Target, NUDIX domain-containing protein from Dickeya: MKSTTRAIRFVLPPNTIRNMTNGIFLPPLISCCIPLIRRDIVIRCACLVHYLNNQLLVVKPRNKNVWYLPGGKIDDGENIRSALIRELQEELNIQLREEDITYLRSVIGPSHDYFDDTLLHCFTTTAASLDIQPNNEIEQARYIAYGDVEVAPLVSAFIR
Starting binder, a nanobody: EVQLVESGGGTVQPGGSLRLSCEVSGTDLRYIIMGWDRQAPGKQRELVATIRLSGITNYADSVKGRFAISRDKDKNTVYLEMNNLKPEDTAVYYCDVQYFDEEVEEDKRSWGQGTQVTVSS

The predicted pose of the binder on its target:
């Protein structure tokens, strides 16, 4: 199922008059609408960084020649942790709760698709075990060391 | 909270040059996209230039070849070199940043009060 389009959230410039209840300004109808996120420049993703014996968990999507971190595109308006949890269930049949994942860091750089950069919001997990069962779009999941397989550009930064 | 301080605006004659600076400060700063927008009187705010952490730049067609964006990653400063300025470049120029706020785990966008650039004879 394709993601549904969501309304772009609007924010006024700093030092604009704030007529606020609870610190949120709801402006009148004005001609200047500034999107909160520059979606036309980057692809936003939530990803899992998980190691076993110093090897990094990666997945190979069907019909692709490179390996990626588990995860995927964050839908417009979707909570980032919810996006990661959804993608892990869809790709690997992994059931994690928001408290099972912890923010690690974000990275931006070239995608395997060289038109747009990719922004990865990366998380770790302290879950006792991962029962990994690749689904649908994932041909294989694997723990790797440096040089084992060809990875998407940003994944290299996480290989130990 | 992120704070942005623009500087370098002013009045110049057509064909002149200016260099805008924006110093960005705040907590642990992960500036994903930095750049400049502008708004002329009676017009909508428009993108001028952006620069990503990767160094990739993007420019509005109206400024390509005349403007150059750069950043100093170590000081969280973004610059806009403006050359061959034209009367239509007259606007308030806003430093604009997109970053990840890890405390609330949200992508956010902030900009400053702006700096006036006026190109007139």
């Amino acid at each position: 199922m394709k993601s549904t389009t969501r309304a772009i959230r609007f924010v006024l410039p700093p030092n604009t008059i704030r007529n606020m209840t609870n610190g949120i300004f709801l402006p009148p109808l004005i001609s200047c609408c500034i999107p909160l996120i520059r979606r036309d420049i980057v692809i936003r993703c939530a990803c899992l960084v998980h190691y076993l014996n110093n090897q990094l968990l990666v997945v190979k999507p069907r019909n692709k020649n490179v390996w990626y971190l588990p995860g995927g595109k964050i839908d417009d308006g979707e909570n980032i942790r919810s996006a990661l949890i959804r993608e892990l269930q869809e790709e690997l049949n992994i059931q994690l709760r928001e408290e099972d994942i912890t923010y690690l860091r974000s990275v931006i750089g070239p995608s395997h698709d060289y038109f747009d950069d990719t922004l990865l919001h990366c998380f770790t997990t302290t879950a006792a075990s991962l029962d990994i069962q690749p689904n649908n779009e994932i041909e294989q999941a694997r723990y790797i060391a440096y040089g084992d397989v060809e990875v998407a550009p940003l994944v290299s930064a996480f290989i130990r | 909270e992120v704070q942005l301080v623009e500087s370098g605006g002013g009045t110049v004659q057509p064909g002149g040059s200016l260099r805008l600076s924006c110093e960005v400060s705040g907590t642990d700063l992960r500036y994903i996209i930095m750049g400049w927008d502008r708004q002329a009187p009676g017009k909508q705010r428009e993108l001028v230039a952006t620069i990503r952490l990767s160094g990739i730049t993007n420019y509005a067609d109206s400024v390509k070849g005349r403007f150059a964006i750069s950043r100093d990653k170590d000081k969280n400063t973004v610059y806009l070199e403006m050359n061959n300025l034209k009367p239509e470049d007259t606007a308030v120029y806003y430093c604009d940043v997109q970053y990840f706020d890890e405390e609330v785990e949200e992508d956010k966008r902030s900009w400053g009060q702006g700096t006036q650039v006026t190109v007139s004879s």

Numbering runs sequentially along each chain as shown, not by an antibody scheme. Every structure and outcome below is computed: each verdict condenses how a structure prediction model sees the interface, and nothing was measured in a laboratory.

In the starting model, the binder's CDR1 residue Ile32 lay against target residues Ile108 and Leu119, and its neighbor Ile33 against target Ile41. In CDR2, binder Arg52 paired with target Asp117. CDR3 supplied Phe100, set among target Ile80, Tyr103 and His121, and two acids: Glu105 facing target Arg81 and Asp107 facing target Arg44. The site therefore mixes greasy patches with charged residues of both signs.

## Trial 1: Ile33Asn + Leu53Val + Asp107Lys

For the Ile33Asn + Leu53Val + Asp107Lys mutant, binding to the target probably deteriorates, and by a large margin. Before the change, Ile33 (CDR1) sat against target Ile41, Leu53 (CDR2) only grazed target Ile108, and Asp107 (CDR3) made a salt bridge with target Arg44 and a hydrogen bond to target His121. The model could not place the mutant with confidence, so no new contacts can be read. A likely contributor is Lys107, whose positive charge would repel Arg44, but the three substitutions were not separated. The starting design was kept.

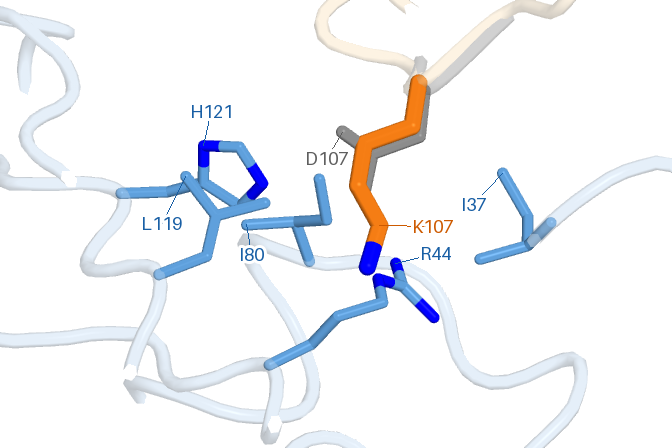
Close-up of Asp107Lys, with the old side chain gray, the new one orange and target residues such as Ile37, Arg44 and His121 blue; the variant is laid onto the earlier design's pose. The close-ups each come from a single predicted structure, whose polar contacts are dashed; only those that persist from model to model count as bonds in the text.

## Trial 2: Ile32Leu

For the Ile32Leu mutant, we'd expect binding to be about on par with that of the best design so far. In CDR1, Ile32 had touched target Ile108 and Leu119; Leu32 kept only Leu119. Farther off, binder Glu105 lost its contact with target Phe123. The two side chains are equally greasy and alike in size, which may be why so little changed. The substitution was not carried forward.

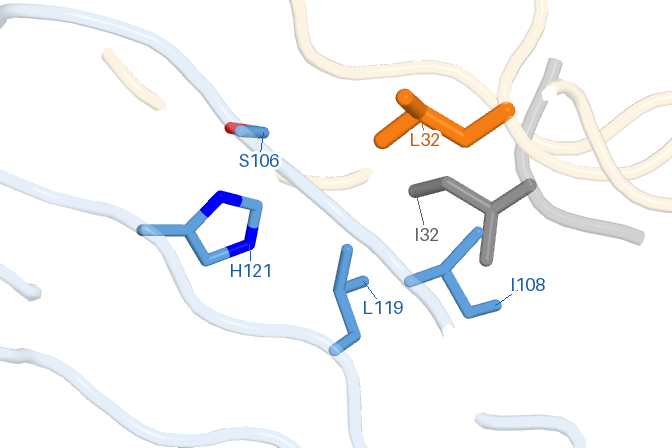
Close-up of Ile32Leu, with target residues Ser106, Ile108, Leu119 and His121 drawn.

## Trial 3: Arg30Val + Leu53Ile + Arg109Ile

In terms of binding the target, Arg30Val + Leu53Ile + Arg109Ile presumably makes the binder far superior to the best design so far. Arg30 (CDR1) had made only a fleeting contact with target Tyr103, whereas Val30 settled against target Ser106 and Ile108. Ile53 (CDR2) gained firm contact with Ile108. In CDR3, Arg109 had sat near target Arg38, a like charge; Ile109 lay against target Ile37 instead. The binder also shifted: Ile32 reached target Ile41 and Val42, Arg52 swapped target Asp117 for Asp116, and Asp37 lost its salt bridge with Arg38. More greasy contact plausibly helped, though the shares of the three cannot be told apart. All three were carried forward.

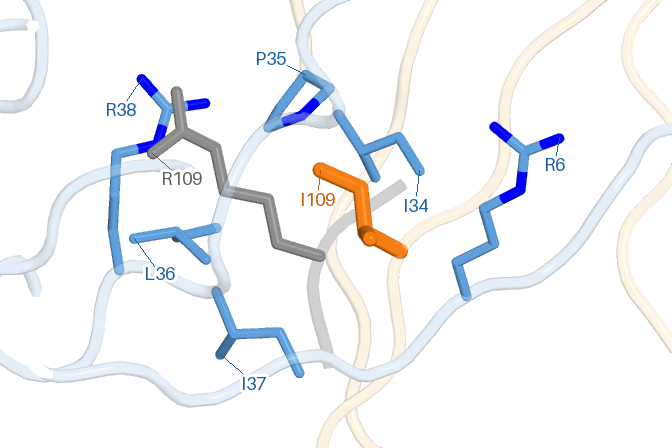
Close-up of Arg109Ile, with target residues including Pro35, Leu36, Ile37 and Arg38 drawn.

## Trial 4: Tyr31Arg

It is Tyr31Arg, in CDR1, whose predicted consequences for binding are reported here: binding holds at about the same level. Tyr31 had only brushed target Ile108, and so did Arg31. The pose moved a little and Ile32 let go of target Leu119. A side chain with so little contact to lose probably has little influence. The best design so far stayed as it was.

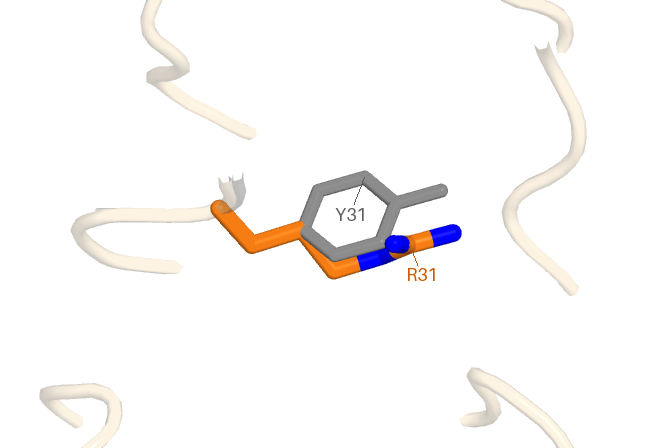
Close-up of Tyr31Arg, where no target residue lies near enough to be drawn.

## Trial 5: Ile32Tyr

Under Ile32Tyr, the interface with the target is predicted to become weaker, a plain loss rather than a large one. Ile32 had nestled among target Ile41, Val42, Ile108 and Leu119; Tyr32 kept only the last two. As the pose shifted, Val30 lost target Ser106 and Ile108, and Gln98 lost its hydrogen bond to the backbone of target Arg38. New contacts by Arg52 and Glu105 did not make up for this. The bulkier, more polar tyrosine probably fits this greasy pocket less well. Ile32 was retained.

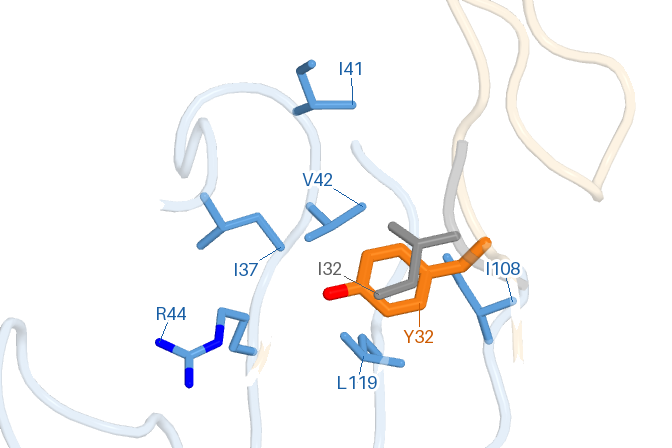
Close-up of Ile32Tyr, with target residues including Ile41, Val42, Ile108 and Leu119 drawn.

## Trial 6: Ser54Gly + Asp107Pro + Ser110Tyr

Binding to the target after Ser54Gly + Asp107Pro + Ser110Tyr: much reduced, tentatively, since this is a prediction. Ser54 (CDR2) had hydrogen-bonded to target Asp117 through both backbone and side chain, and Asp107 (CDR3) had held its salt bridge with target Arg44. Ser110, also in CDR3, had no lasting contact. The mutant gave no pose the model trusted. Proline carries no charge to offer Arg44, which may have contributed, but the blame cannot be divided. None of the three was adopted.

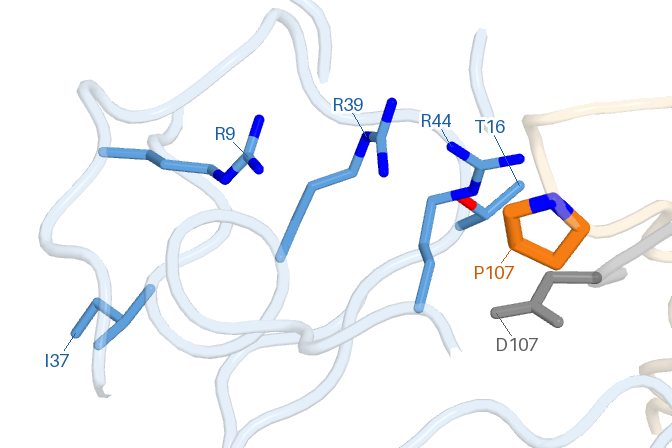
Close-up of Asp107Pro, with target residues including Ile37, Arg39 and Arg44 drawn.

## Trial 7: Val30Leu

For the Val30Leu mutant, binding to the target probably deteriorates, and strongly. Val30 (CDR1) had touched target Ser106 and Ile108; Leu30 kept Ser106 alone, in a pose unlike the earlier one. With a single substitution, the predicted loss belongs to it. Leucine is just as greasy, so its larger size is the likelier problem. Val30 remained in the best design so far.

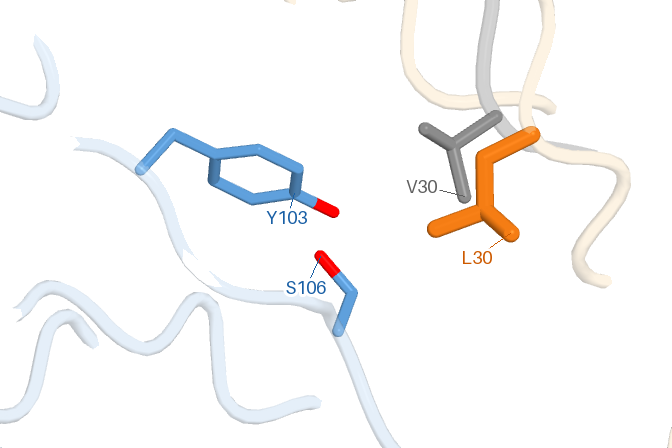
Close-up of Val30Leu, with target residues Tyr103 and Ser106 drawn and the old binder laid onto the new pose.

## Trial 8: Tyr31His + Ile32Asn + Glu105Tyr

For the Tyr31His + Ile32Asn + Glu105Tyr mutant, we'd expect binding to be far weaker than that of the best design so far. In CDR1, Tyr31 had barely met the target, while Ile32 was buried among target Ile41, Val42, Ile108 and Leu119. In CDR3, Glu105 had bridged to target Arg81 and lain on target Tyr103. No reliable pose emerged for the mutant. Polar Asn32 seems a poor match for those four greasy neighbors, though its effect was not isolated. All three substitutions were dropped.

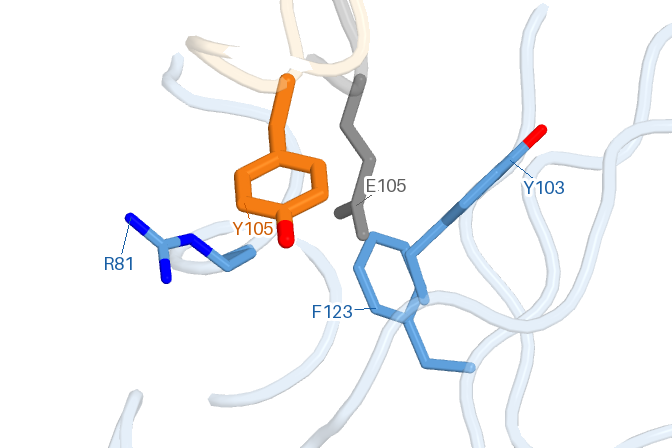
Close-up of Glu105Tyr, with target residues Arg81, Tyr103 and Phe123 drawn.

## Trial 9: Asp107Phe

In terms of binding the target, Asp107Phe presumably makes the binder far inferior to the best design so far. Asp107 (CDR3) had paired with target Arg44 and rested on target Ile37. With Phe107 the model lost any dependable pose. Only this position changed, so the loss is its own: phenylalanine has no negative charge to answer Arg44, the probable reason. Asp107 stayed.

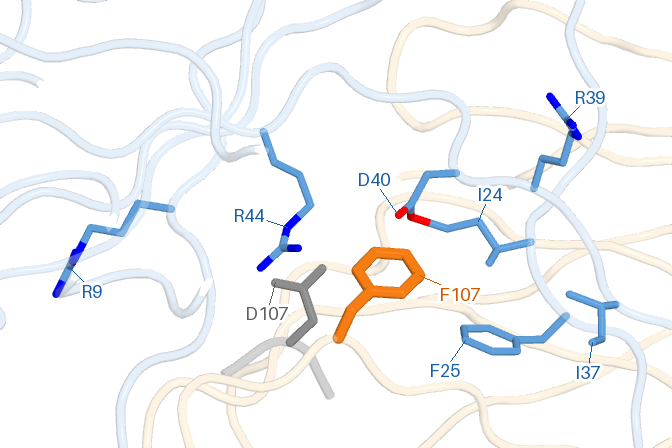
Close-up of Asp107Phe, with target residues including Ile37, Asp40 and Arg44 drawn.

## Trial 10: Val30Asn + Asp107Glu + Lys108His

It is Val30Asn + Asp107Glu + Lys108His whose predicted consequences for binding are reported here: binding worsens greatly. Asn30 (CDR1) lost the contacts Val30 had made with target Ser106 and Ile108. In CDR3, Glu107 kept the salt bridge with target Arg44 and added contacts with target Ile8 and His121, and His108 reached target Thr5, Arg6 and Ala7. Meanwhile the pose shifted, and Ile32 and Ile33 both left target Ile41. Polar Asn30 may suit the Ile108 patch badly, but the trial does not isolate it. The best design so far was unchanged.

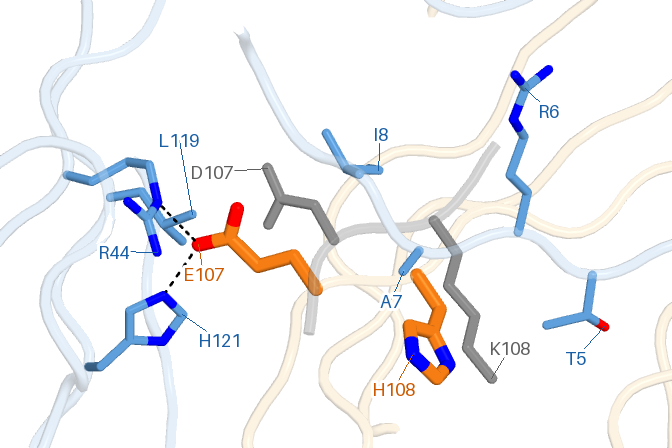
Close-up of Asp107Glu and Lys108His, with target residues including Arg6, Ile8, Arg44 and His121 drawn.

## Trial 11: Tyr99Arg + Glu105Asp + Ser110Arg

Under Tyr99Arg + Glu105Asp + Ser110Arg, the interface with the target is predicted to become much weaker. All three positions lie in CDR3. Tyr99 and Ser110 had no steady target contact, and Glu105 had bridged to target Arg81 and touched target Tyr103. The mutant had no trustworthy pose, and the earlier contacts do not explain so large a drop. The substitutions were set aside.

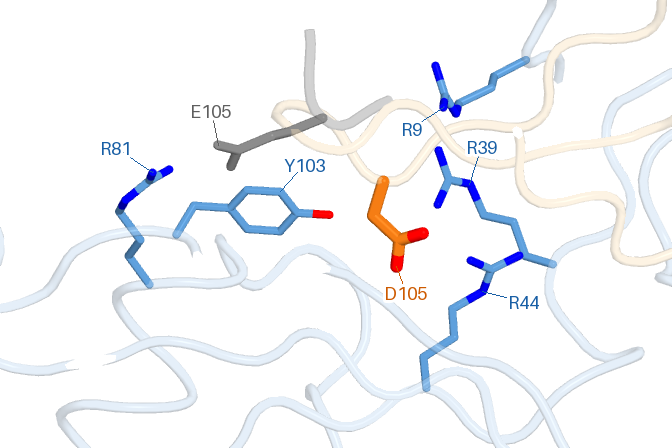
Close-up of Glu105Asp, with target residues including Arg81 and Tyr103 drawn and the variant laid onto the earlier design's pose.

## Trial 12: Ile53Ala

Binding to the target after Ile53Ala: improved, tentatively, as a plain gain in the prediction. In CDR2, Ala53 still touched target Ile108, as Ile53 had, and its backbone now hydrogen-bonded to target Asp117. The pose shifted, bringing binder Arg45 onto target Pro35 and moving Asp107 off target Ile37. The smaller side chain may allow a closer approach here. Ala53 was carried forward.

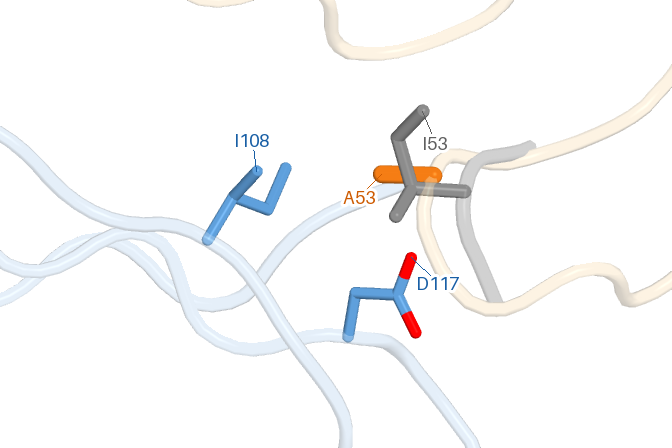
Close-up of Ile53Ala, with target residues Ile108 and Asp117 drawn.

## Trial 13: Glu105Arg

For the Glu105Arg mutant, binding to the target probably persists about unchanged. Glu105 (CDR3) had a salt bridge with target Arg81; Arg105 put a like charge near it but lay against target Tyr103. Ile32 lost target Val42 as the pose moved. The contact with Tyr103 may have offset the lost charge pairing. Glu105 was kept.

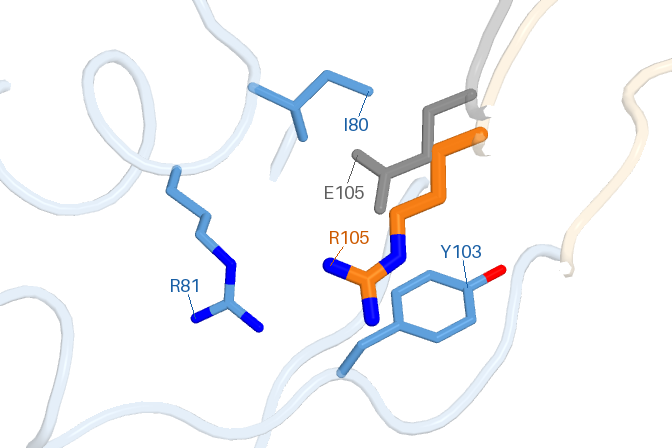
Close-up of Glu105Arg, with target residues Ile80, Arg81 and Tyr103 drawn.

## Trial 14: Asp28Gly + Asp107Glu + Ile109Arg

For the Asp28Gly + Asp107Glu + Ile109Arg mutant, we'd expect binding to be plainly stronger than that of the best design so far. Position 28 (CDR1) had no steady contact before or after. In CDR3, Glu107 kept the salt bridge with target Arg44 and also lay against it. Ile109 had touched target Pro35; Arg109, the starting residue restored, hydrogen-bonded to the backbone of target Leu36 despite sitting near Arg38. Binder Asp96 gained a salt bridge with Arg38, while Arg45 left Pro35. Added polar and charged pairing may account for the gain, with no way to apportion it. All three were carried forward.

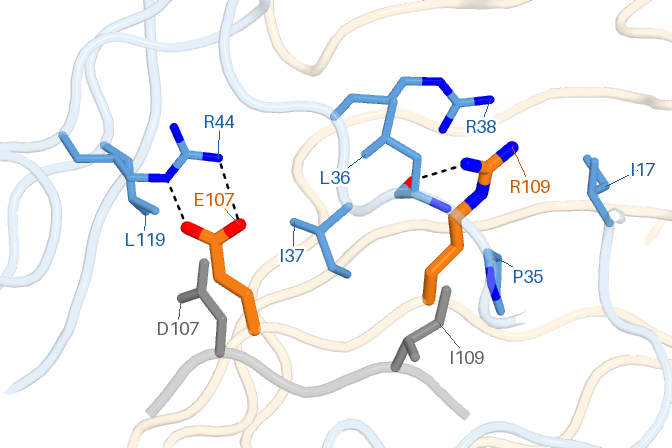
Close-up of Ile109Arg and Asp107Glu, with target residues including Pro35, Leu36, Arg38 and Arg44 drawn.

## Trial 15: Asp96Gly + Glu102Leu + Glu106Pro

In terms of binding the target, Asp96Gly + Glu102Leu + Glu106Pro presumably makes the binder far inferior to the best design so far. All three sit in CDR3. Asp96 had bridged to target Arg38, and Glu102 had hydrogen-bonded to target Tyr103 and to the backbone of target Ser106; Glu106 had no steady contact. The model found no convincing pose. Neither glycine nor leucine can replace those charged side chains' interactions, a likely factor, though the three were not separated. The best design so far stood.

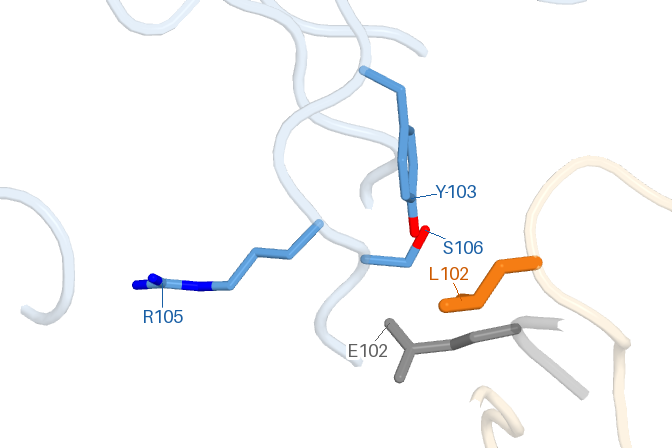
Close-up of Glu102Leu, with target residues Tyr103, Arg105 and Ser106 drawn.

## Trial 16: Val30Leu + Asp96Ile + Phe100Asn

It is Val30Leu + Asp96Ile + Phe100Asn whose predicted consequences for binding are reported here: binding worsens greatly. Leu30 (CDR1) touched target Ser106, Val107 and Ile108. In CDR3, Ile96 lost the salt bridge with target Arg38, and Asn100 hydrogen-bonded to target Tyr103 and Ser106 but gave up Phe100's contacts with target Ile80 and His121. The shifted pose also cost Ile33 and Arg52 their contacts with target Ile41. Losing a charge pair and an aromatic side chain together may explain the drop, without showing which mattered more. None was adopted.

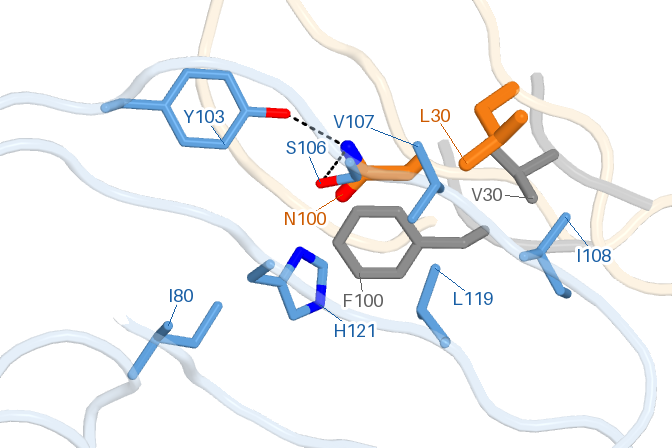
Close-up of Phe100Asn and Val30Leu, with target residues including Ile80, Tyr103, Ser106, Ile108 and His121 drawn.

## The final design

The overall best was the mutant from trial 14, predicted to bind far better than the start. It differs from it by Asp28Gly + Arg30Val + Leu53Ala + Asp107Glu.

Final binder: EVQLVESGGGTVQPGGSLRLSCEVSGTGLVYIIMGWDRQAPGKQRELVATIRASGITNYADSVKGRFAISRDKDKNTVYLEMNNLKPEDTAVYYCDVQYFDEEVEEEKRSWGQGTQVTVSS

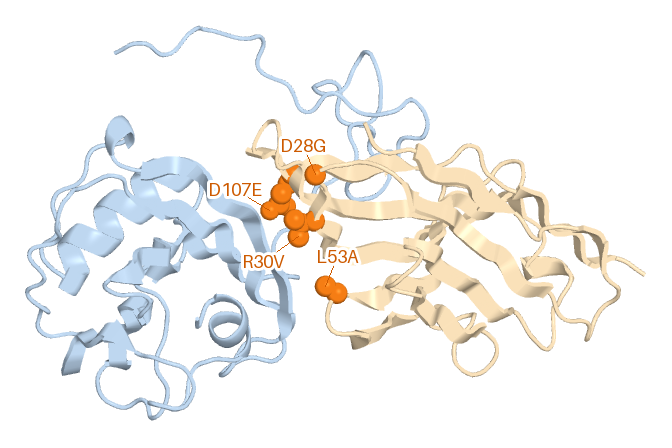
The whole final complex, with the target pale blue, the binder pale orange and the side chains that differ from the start shown as orange spheres.

## What this target wants from a binder

The predictions favor a compact greasy surface from CDR1 against target Ile41, Val42, Ile108 and Leu119. Valine suits position 30, where leucine alone was costly. Isoleucine or leucine serves at 32, and tyrosine is worse. Asparagine at 30, 32 or 33 appeared only in failing combinations, so polarity there is a suspected fault, not an isolated one. At 53 in CDR2, alanine beat isoleucine directly. Nearby, Arg52 and Ser54 answer target Asp116 and Asp117, though Arg52 was never varied and Ser54 only in company.

In CDR3, the predictions favor an acid at 107 facing target Arg44. Phenylalanine alone failed there; glutamate appeared in one gain and one loss, so its edge over aspartate is unproven. Asp96, Phe100 and Glu102 look worth keeping for their contacts with target Arg38, the Ile80 and Tyr103 patch, and Ser106, but they were changed only in groups. Position 105 tolerates glutamate or arginine, and position 109 took part in gains as both isoleucine and arginine. What to avoid, on this evidence, is extra bulk at 30 or 32 and the loss of negative charge at 107.